# Designing a minibinder for a Clostridium DUF3037 protein

This site on the DUF3037 domain-containing protein from Clostridium posed a problem of mixed chemistry. Leucine, isoleucine and aromatic side chains lay among carboxylates, lysines and polar loops, so a binder had to cover nonpolar surface while leaving the polar groups either a partner or access to water.

Target sequence: MFNIDYSILCHHPSLVSKDCITLAILLFNRDTKETALISTQNWDRVHLFNENLDIDLVKLQLEGIEDEIVDIAKAPKFSLEKYTKFYINDLKFTEIISTKADNFEDFVKKCSKQYLISDFNEKIIIK

Starting 65-residue minibinder: QRRRERRVRLLERMFQADMENLERLMQEYFKEAAEKGGDLEDVEEDYELLERGVRGRYRFILRKL

All structures and binding outcomes described here were computed, not measured.

The binder met the site with two helices. Helix 1 ran from the target's Asp54 and Leu57 past Asn89 to Phe86, and helix 2 returned from the target's Lys77 past Ile72 and Glu68 to Leu60. Each mutant was made from, and compared with, the best design so far, called the baseline. At first this was the starting design.

## The Asn89 loop and the flanking charges

With D18P in place, predicted binding fell sharply. The binder's Asp18 had packed against target Ile88 and hydrogen-bonded to both the backbone and side chain of Asn89, whereas proline rested only on target Phe86. Proline cannot replace those bonds and tends to distort a helix, so either effect may have contributed.

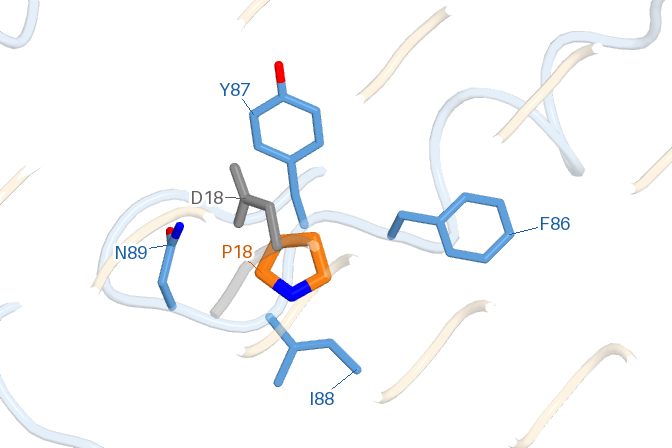
D18P beside target Phe86, Ile88 and Asn89, with the old side chain in gray, the new one in orange and target residues in blue. Here and below, any dashes link polar atoms that lie close in one sampled model; the text goes by what most predictions agree on, which may be fewer bonds.

The outcome of R7I/D46T/V54I was a predicted loss of binding. The binder gave up salt bridges from Arg7 to target Asp54 and Asp56, and from Asp46 to target Lys82, although the threonine still lay against that lysine. Binder position 54 lost its contacts with target Glu68 and Phe86. The cost could not be assigned to any one mutation.

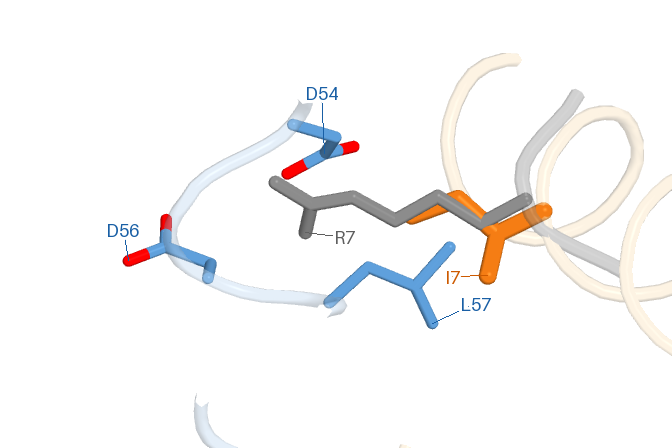
R7I with target Asp54, Asp56 and Leu57.

D18T/F60T/K64Y, placed in the baseline, appeared strongly unfavorable to modelled binding. Like proline, threonine at binder position 18 met target Phe86 without bonding to Asn89. On helix 2, Thr60 only grazed target Asp67 where phenylalanine had covered Glu63, Gly64 and Asp67, and Tyr64 hardly reached target Leu60. Losses on both helices probably added up.

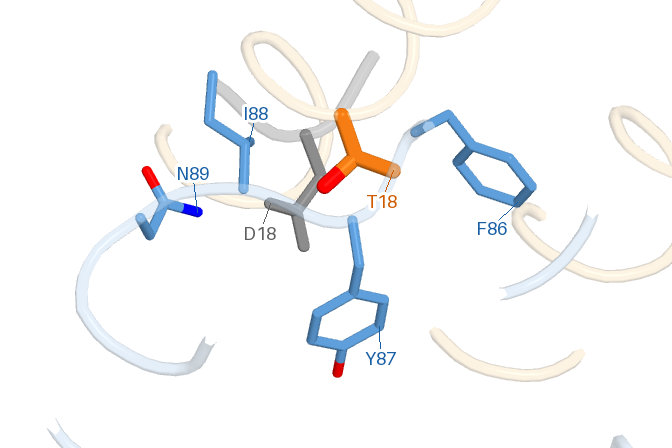
D18T with target Phe86, Ile88 and Asn89.

## The Ile72 patch and the interface margins

With L49Q in place, computed binding dropped. The binder's Leu49, on helix 2, had sat against target Ile72 and Ala75. Glutamine stayed on Ile72 and hydrogen-bonded to its backbone but left Ala75. New hydrogen bonds here and elsewhere did not compensate, suggesting that this patch preferred a nonpolar partner.

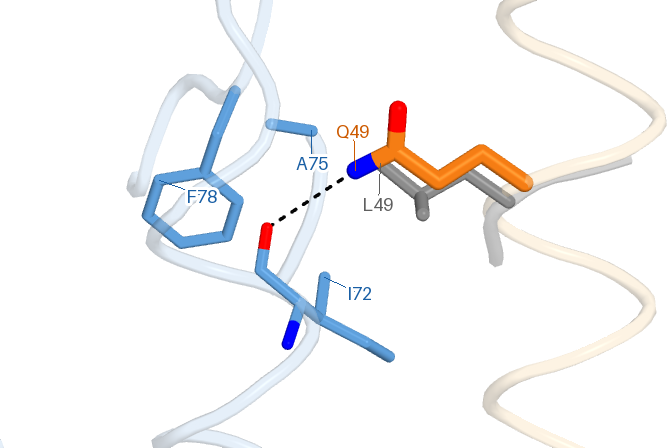
L49Q with target Ile72, Ala75 and Phe78.

R13H produced no real change in predicted binding, and the baseline was kept. The binder's Arg13, on helix 1, had only brushed target Asn89, and histidine made no lasting contact. Hydrogen bonds to the Asn89 side chain from binder Asp18 and the Met14 backbone also disappeared, so neither seemed essential.

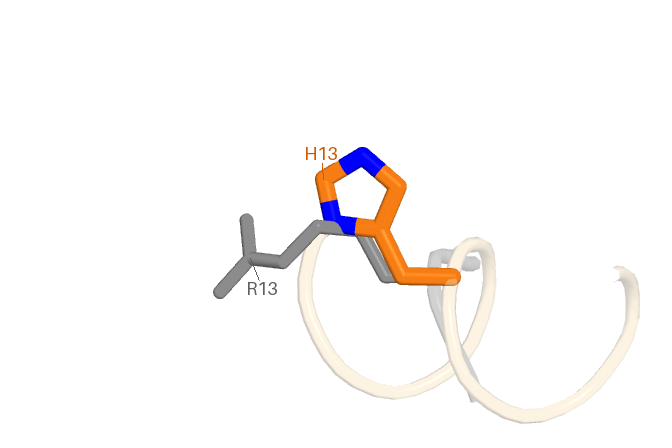
R13H, with no target residue near enough to be drawn.

G53N appeared unfavorable to modelled binding. The binder's Gly53, on helix 2, had lain at the edge of contact with target Glu68 and Ile72. Asparagine settled against Ile72, while binder Leu49 lost both Ile72 and Ala75. The added side chain may have crowded its neighbor one turn away off that patch.

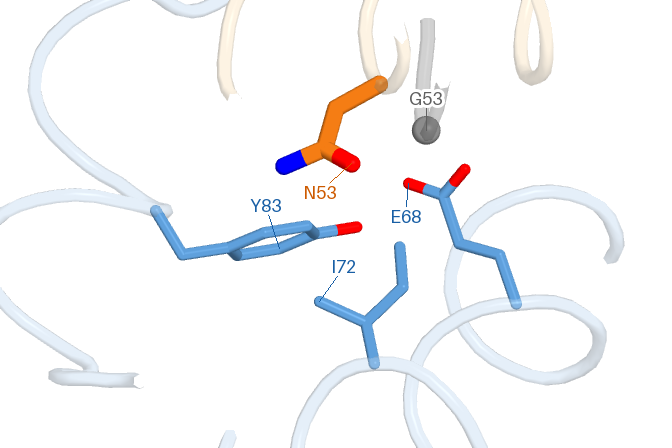
G53N with target Glu68, Ile72 and Tyr83.

With E45M/F60Q/L65F in place, predicted binding fell steeply. The binder lost the salt bridge from Glu45 to target Lys77, and its Gln60 kept only a glancing contact with target Asp67. Packing of the terminal Phe65 against target Leu60 did not offset this. Both mutants lacking binder Phe60 fared badly, though neither isolated its role.

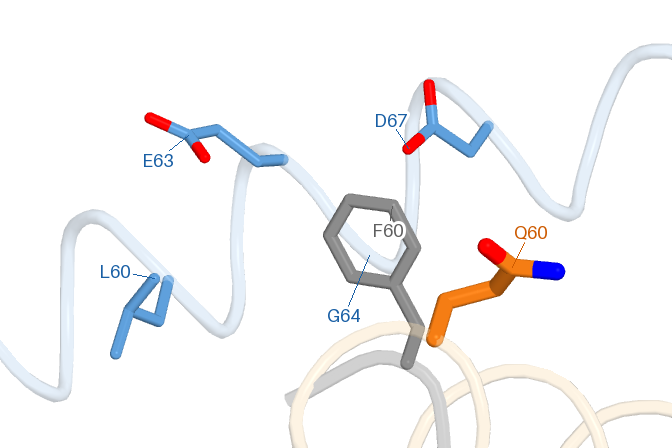
F60Q with target Leu60, Glu63, Gly64 and Asp67.

The outcome of R7T was a loss of computed binding. The binder's Arg7 had paired with target Asp54 and Asp56, while the short, neutral threonine found no stable partner. This single mutation suggested that the acidic corner rewarded a long, positively charged side chain.

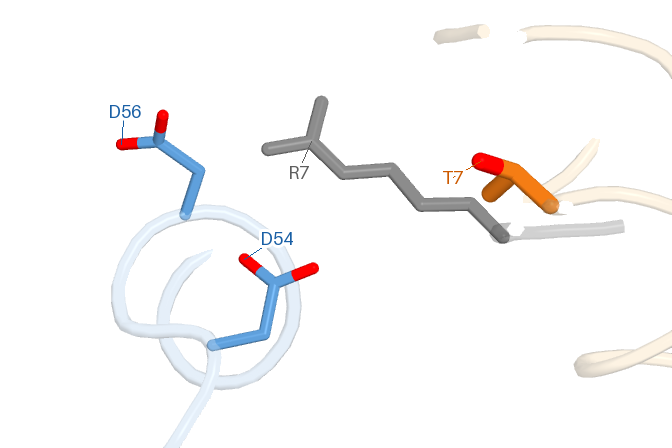
R7T with target Asp54 and Asp56.

L49I seemed inconsequential for predicted binding and was not adopted. Isoleucine at binder position 49 preserved the packing on target Ile72 and Ala75. Set beside L49Q, this implied that nonpolar character mattered more than the exact branching.

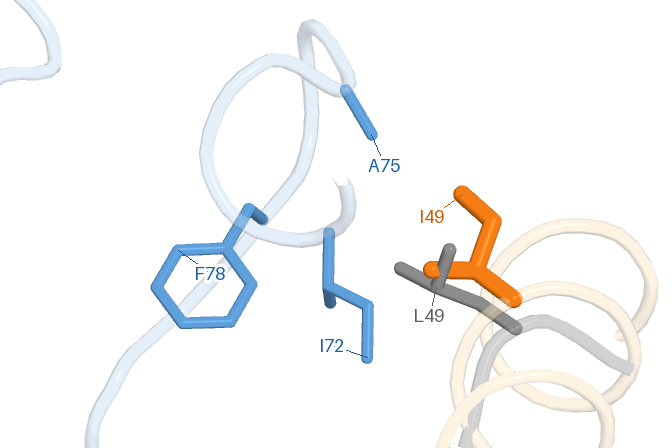
L49I with target Ile72, Ala75 and Phe78.

With A17D in place, modelled binding stayed level, and the baseline was unchanged. Both alanine and aspartate at this helix 1 position merely skirted target Asn89, so the added charge probably remained in water.

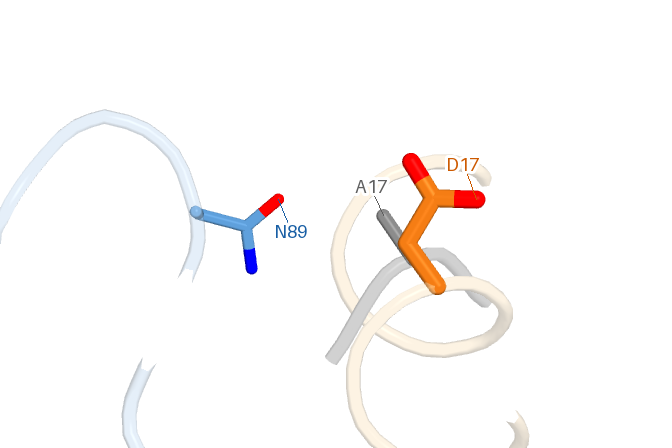
A17D with target Asn89.

## The leucine pair and the aromatic cluster

The outcome of I61F was a large predicted loss of binding. The binder's Ile61 had rested on target Leu60 and Gln61, and phenylalanine kept both while reaching Gly64. However, binder Arg57 came away from target Ile65. The rigid ring may have been too bulky for the helices to seat closely, although the contacts alone did not explain so large a loss.

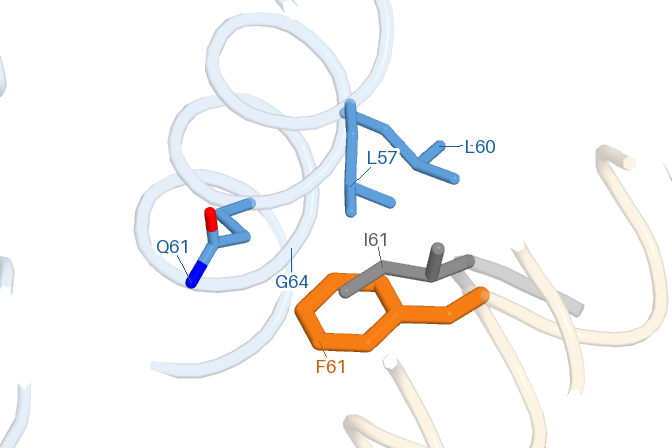
I61F with target Leu57, Leu60, Gln61 and Gly64.

N21H/L50F/I61M appeared favorable to computed binding, and this mutant became the baseline. Where binder Leu50 had touched only target Tyr83, phenylalanine also reached Ile72, Phe78, Lys82 and Phe86, a largely nonpolar cluster suited to an aromatic ring. Binder His21 kept asparagine's contact with target Phe86, adding Ile88 and a hydrogen bond to the Lys85 backbone. Binder Met61 retained target Leu60 and Gln61. The largest change in packing was at position 50, but the gain belonged to the three mutations together.

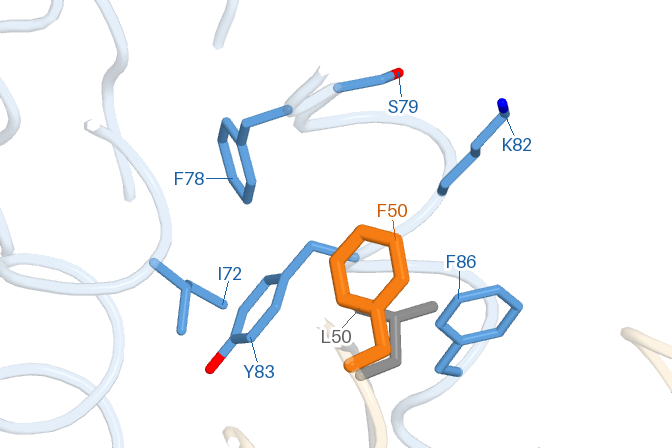
L50F with target Ile72, Phe78, Lys82, Tyr83 and Phe86.

With L11R added to this new baseline, predicted binding dropped sharply. The binder's Leu11 had leaned on target Leu57, and arginine kept that contact while forming a salt bridge to Asp54. Yet the binder shifted, its Leu10 leaving target Leu57 and its Met14 leaving target Gln61 and Asn89. The new charge pair may have drawn helix 1 out of position.

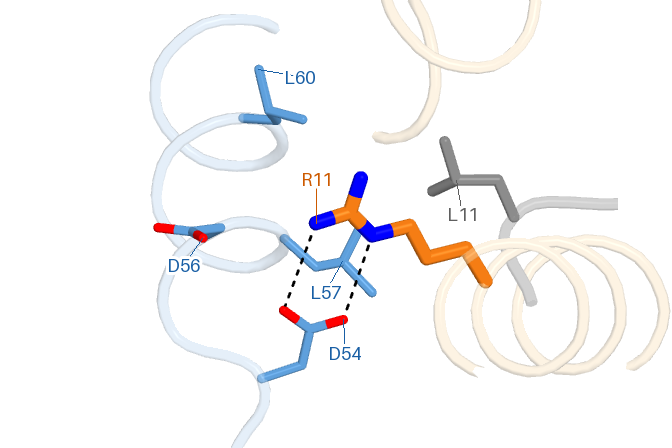
L11R with target Asp54, Asp56, Leu57 and Leu60.

## The lysine rim and Phe86

The outcome of D46T was a gain in modelled binding, and the mutation was carried forward. Binder position 46 exchanged a salt bridge with target Lys82 for packing against it, while binder Glu45 and Leu49 gained packing on target Lys77. A closer fit along the lysines' hydrocarbon stems may have outweighed the lost charge pair. The earlier loss with R7I/D46T/V54I therefore probably reflected the other two mutations or the different baseline.

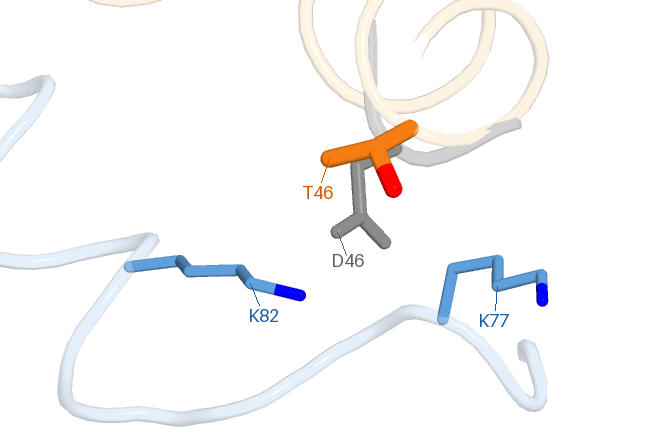
D46T with target Lys77 and Lys82.

D42N seemed to make little difference to predicted binding and was not retained. The salt bridge from binder Asp42 to target Lys77 became a hydrogen bond, with packing preserved. A neutral polar partner apparently served this lysine about as well.

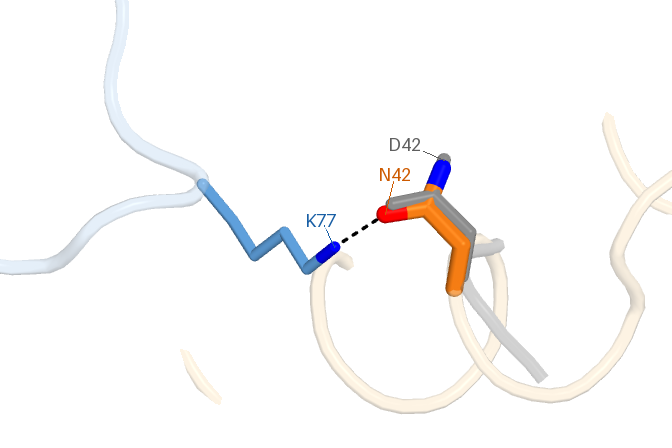
D42N with target Lys77.

With Y29I in place, computed binding held steady, and the baseline kept its tyrosine. The binder's Tyr29 had lain against target Phe86, which isoleucine scarcely reached. Several other binder residues already surrounded that ring, perhaps making this contact dispensable.

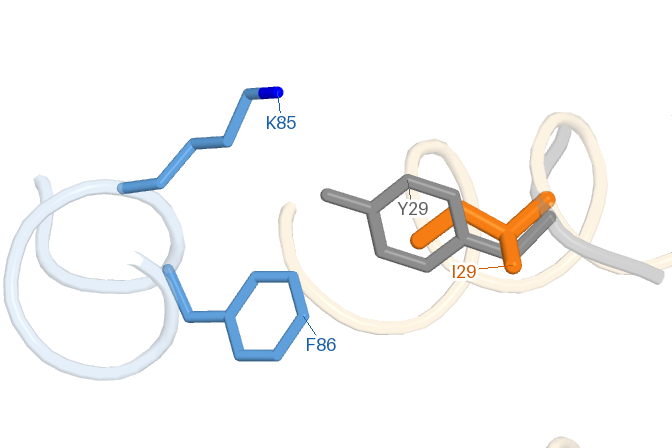
Y29I with target Lys85 and Phe86.

## Gln61 and the acidic corner

M14Q brought a predicted gain in binding and joined the baseline. The binder's Met14 had packed against target Gln61 and Asn89, whereas glutamine hydrogen-bonded to Gln61. An amide plausibly suited these polar surroundings better. Binder Arg7 also gained packing on target Leu57, and binder Arg52 formed a salt bridge with target Asp71.

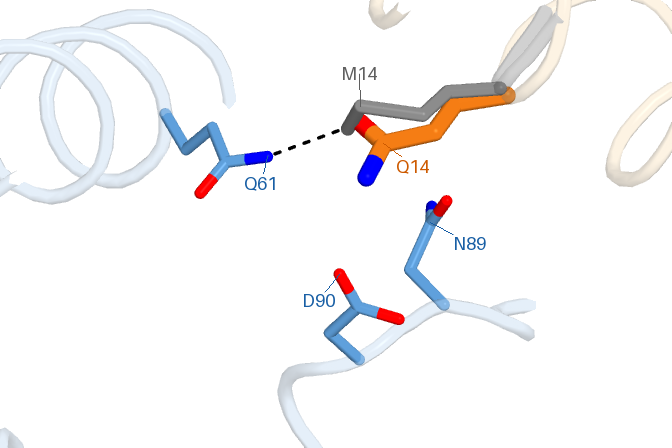
M14Q with target Gln61, Asn89 and Asp90.

R3H/R7I/D39S, placed in that baseline, appeared unfavorable to modelled binding. Binder His3 gained a hydrogen bond to target Asp56, but Ile7 lost arginine's salt bridge to target Asp54 and only skimmed Leu57. Loop position 39 of the binder had no steady contact before or after. Although binder Arg6 took over Asp54, helix 2 lost its salt bridge to target Asp71 and a backbone hydrogen bond to Glu68. The substitute contacts apparently could not replace Arg7.

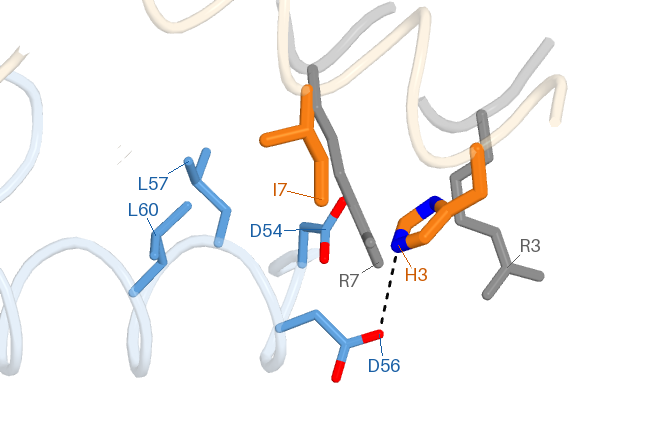
R7I and R3H with target Asp54, Asp56, Leu57 and Leu60.

With R3H/R7I/D18S in place, predicted binding fell. Binder His3 and Ile7 behaved as before, and the same helix 2 bonds were lost. Binder Ser18 also gave up aspartate's hydrogen bond to the backbone of target Ile88. Given R7T, removal of Arg7 was a likely contributor, but its share could not be separated.

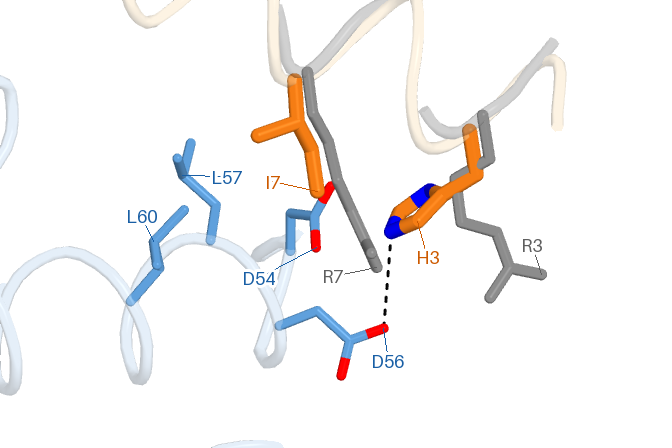
R7I and R3H near target Asp54, Asp56, Leu57 and Leu60.

## The whole interface

The best design carried M14Q/N21H/D46T/L50F/I61M. It was predicted to bind far better than the starting design, and its interface was modelled with confidence.

Final sequence: QRRRERRVRLLERQFQADMEHLERLMQEYFKEAAEKGGDLEDVEETYELFERGVRGRYRFMLRKL

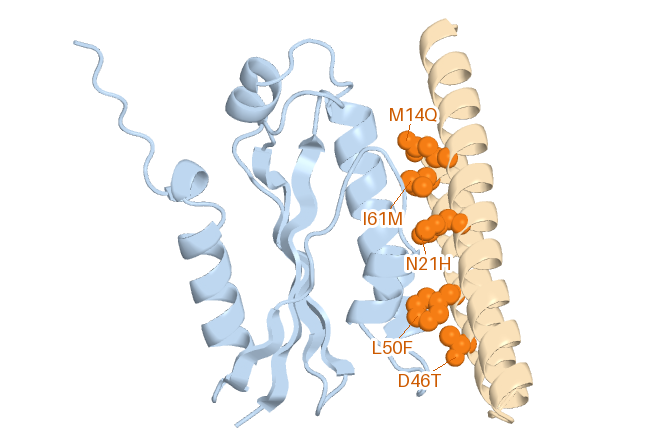
The final complex, with the target in pale blue, the binder in pale orange and side chains that differ from the start as orange spheres.

On binder helix 2, the predictions favored nonpolar coverage of the target's Ile72 patch and aromatic cluster, with leucine or isoleucine at position 49, phenylalanine at 50 and glycine leaving room at 53. Binder Phe50 was supported only as a set with His21 and the flexible Met61. Threonine was preferred to aspartate at binder position 46 once that set was present. Along the target helix carrying Gly64 and Glu68, the best design kept Arg57 and Phe60, though neither was tested alone.

On helix 1, the predictions favored arginine at 7 for the target's acidic corner, leucine at 11 against target Leu57, glutamine at 14 for target Gln61, and aspartate at 18 for the backbone of the target's Ile88–Asn89 loop. Binder positions 13, 17, 29 and 42 tolerated the substitutions tried.

The changes to avoid in the binder, on these predictions, were proline at 18, a short neutral residue at 7, arginine at 11, glutamine at 49, asparagine at 53 and phenylalanine at 61. Several of these made a new contact and still lowered predicted binding, so an added bond or ring looked worthwhile only when the neighboring packing largely survived.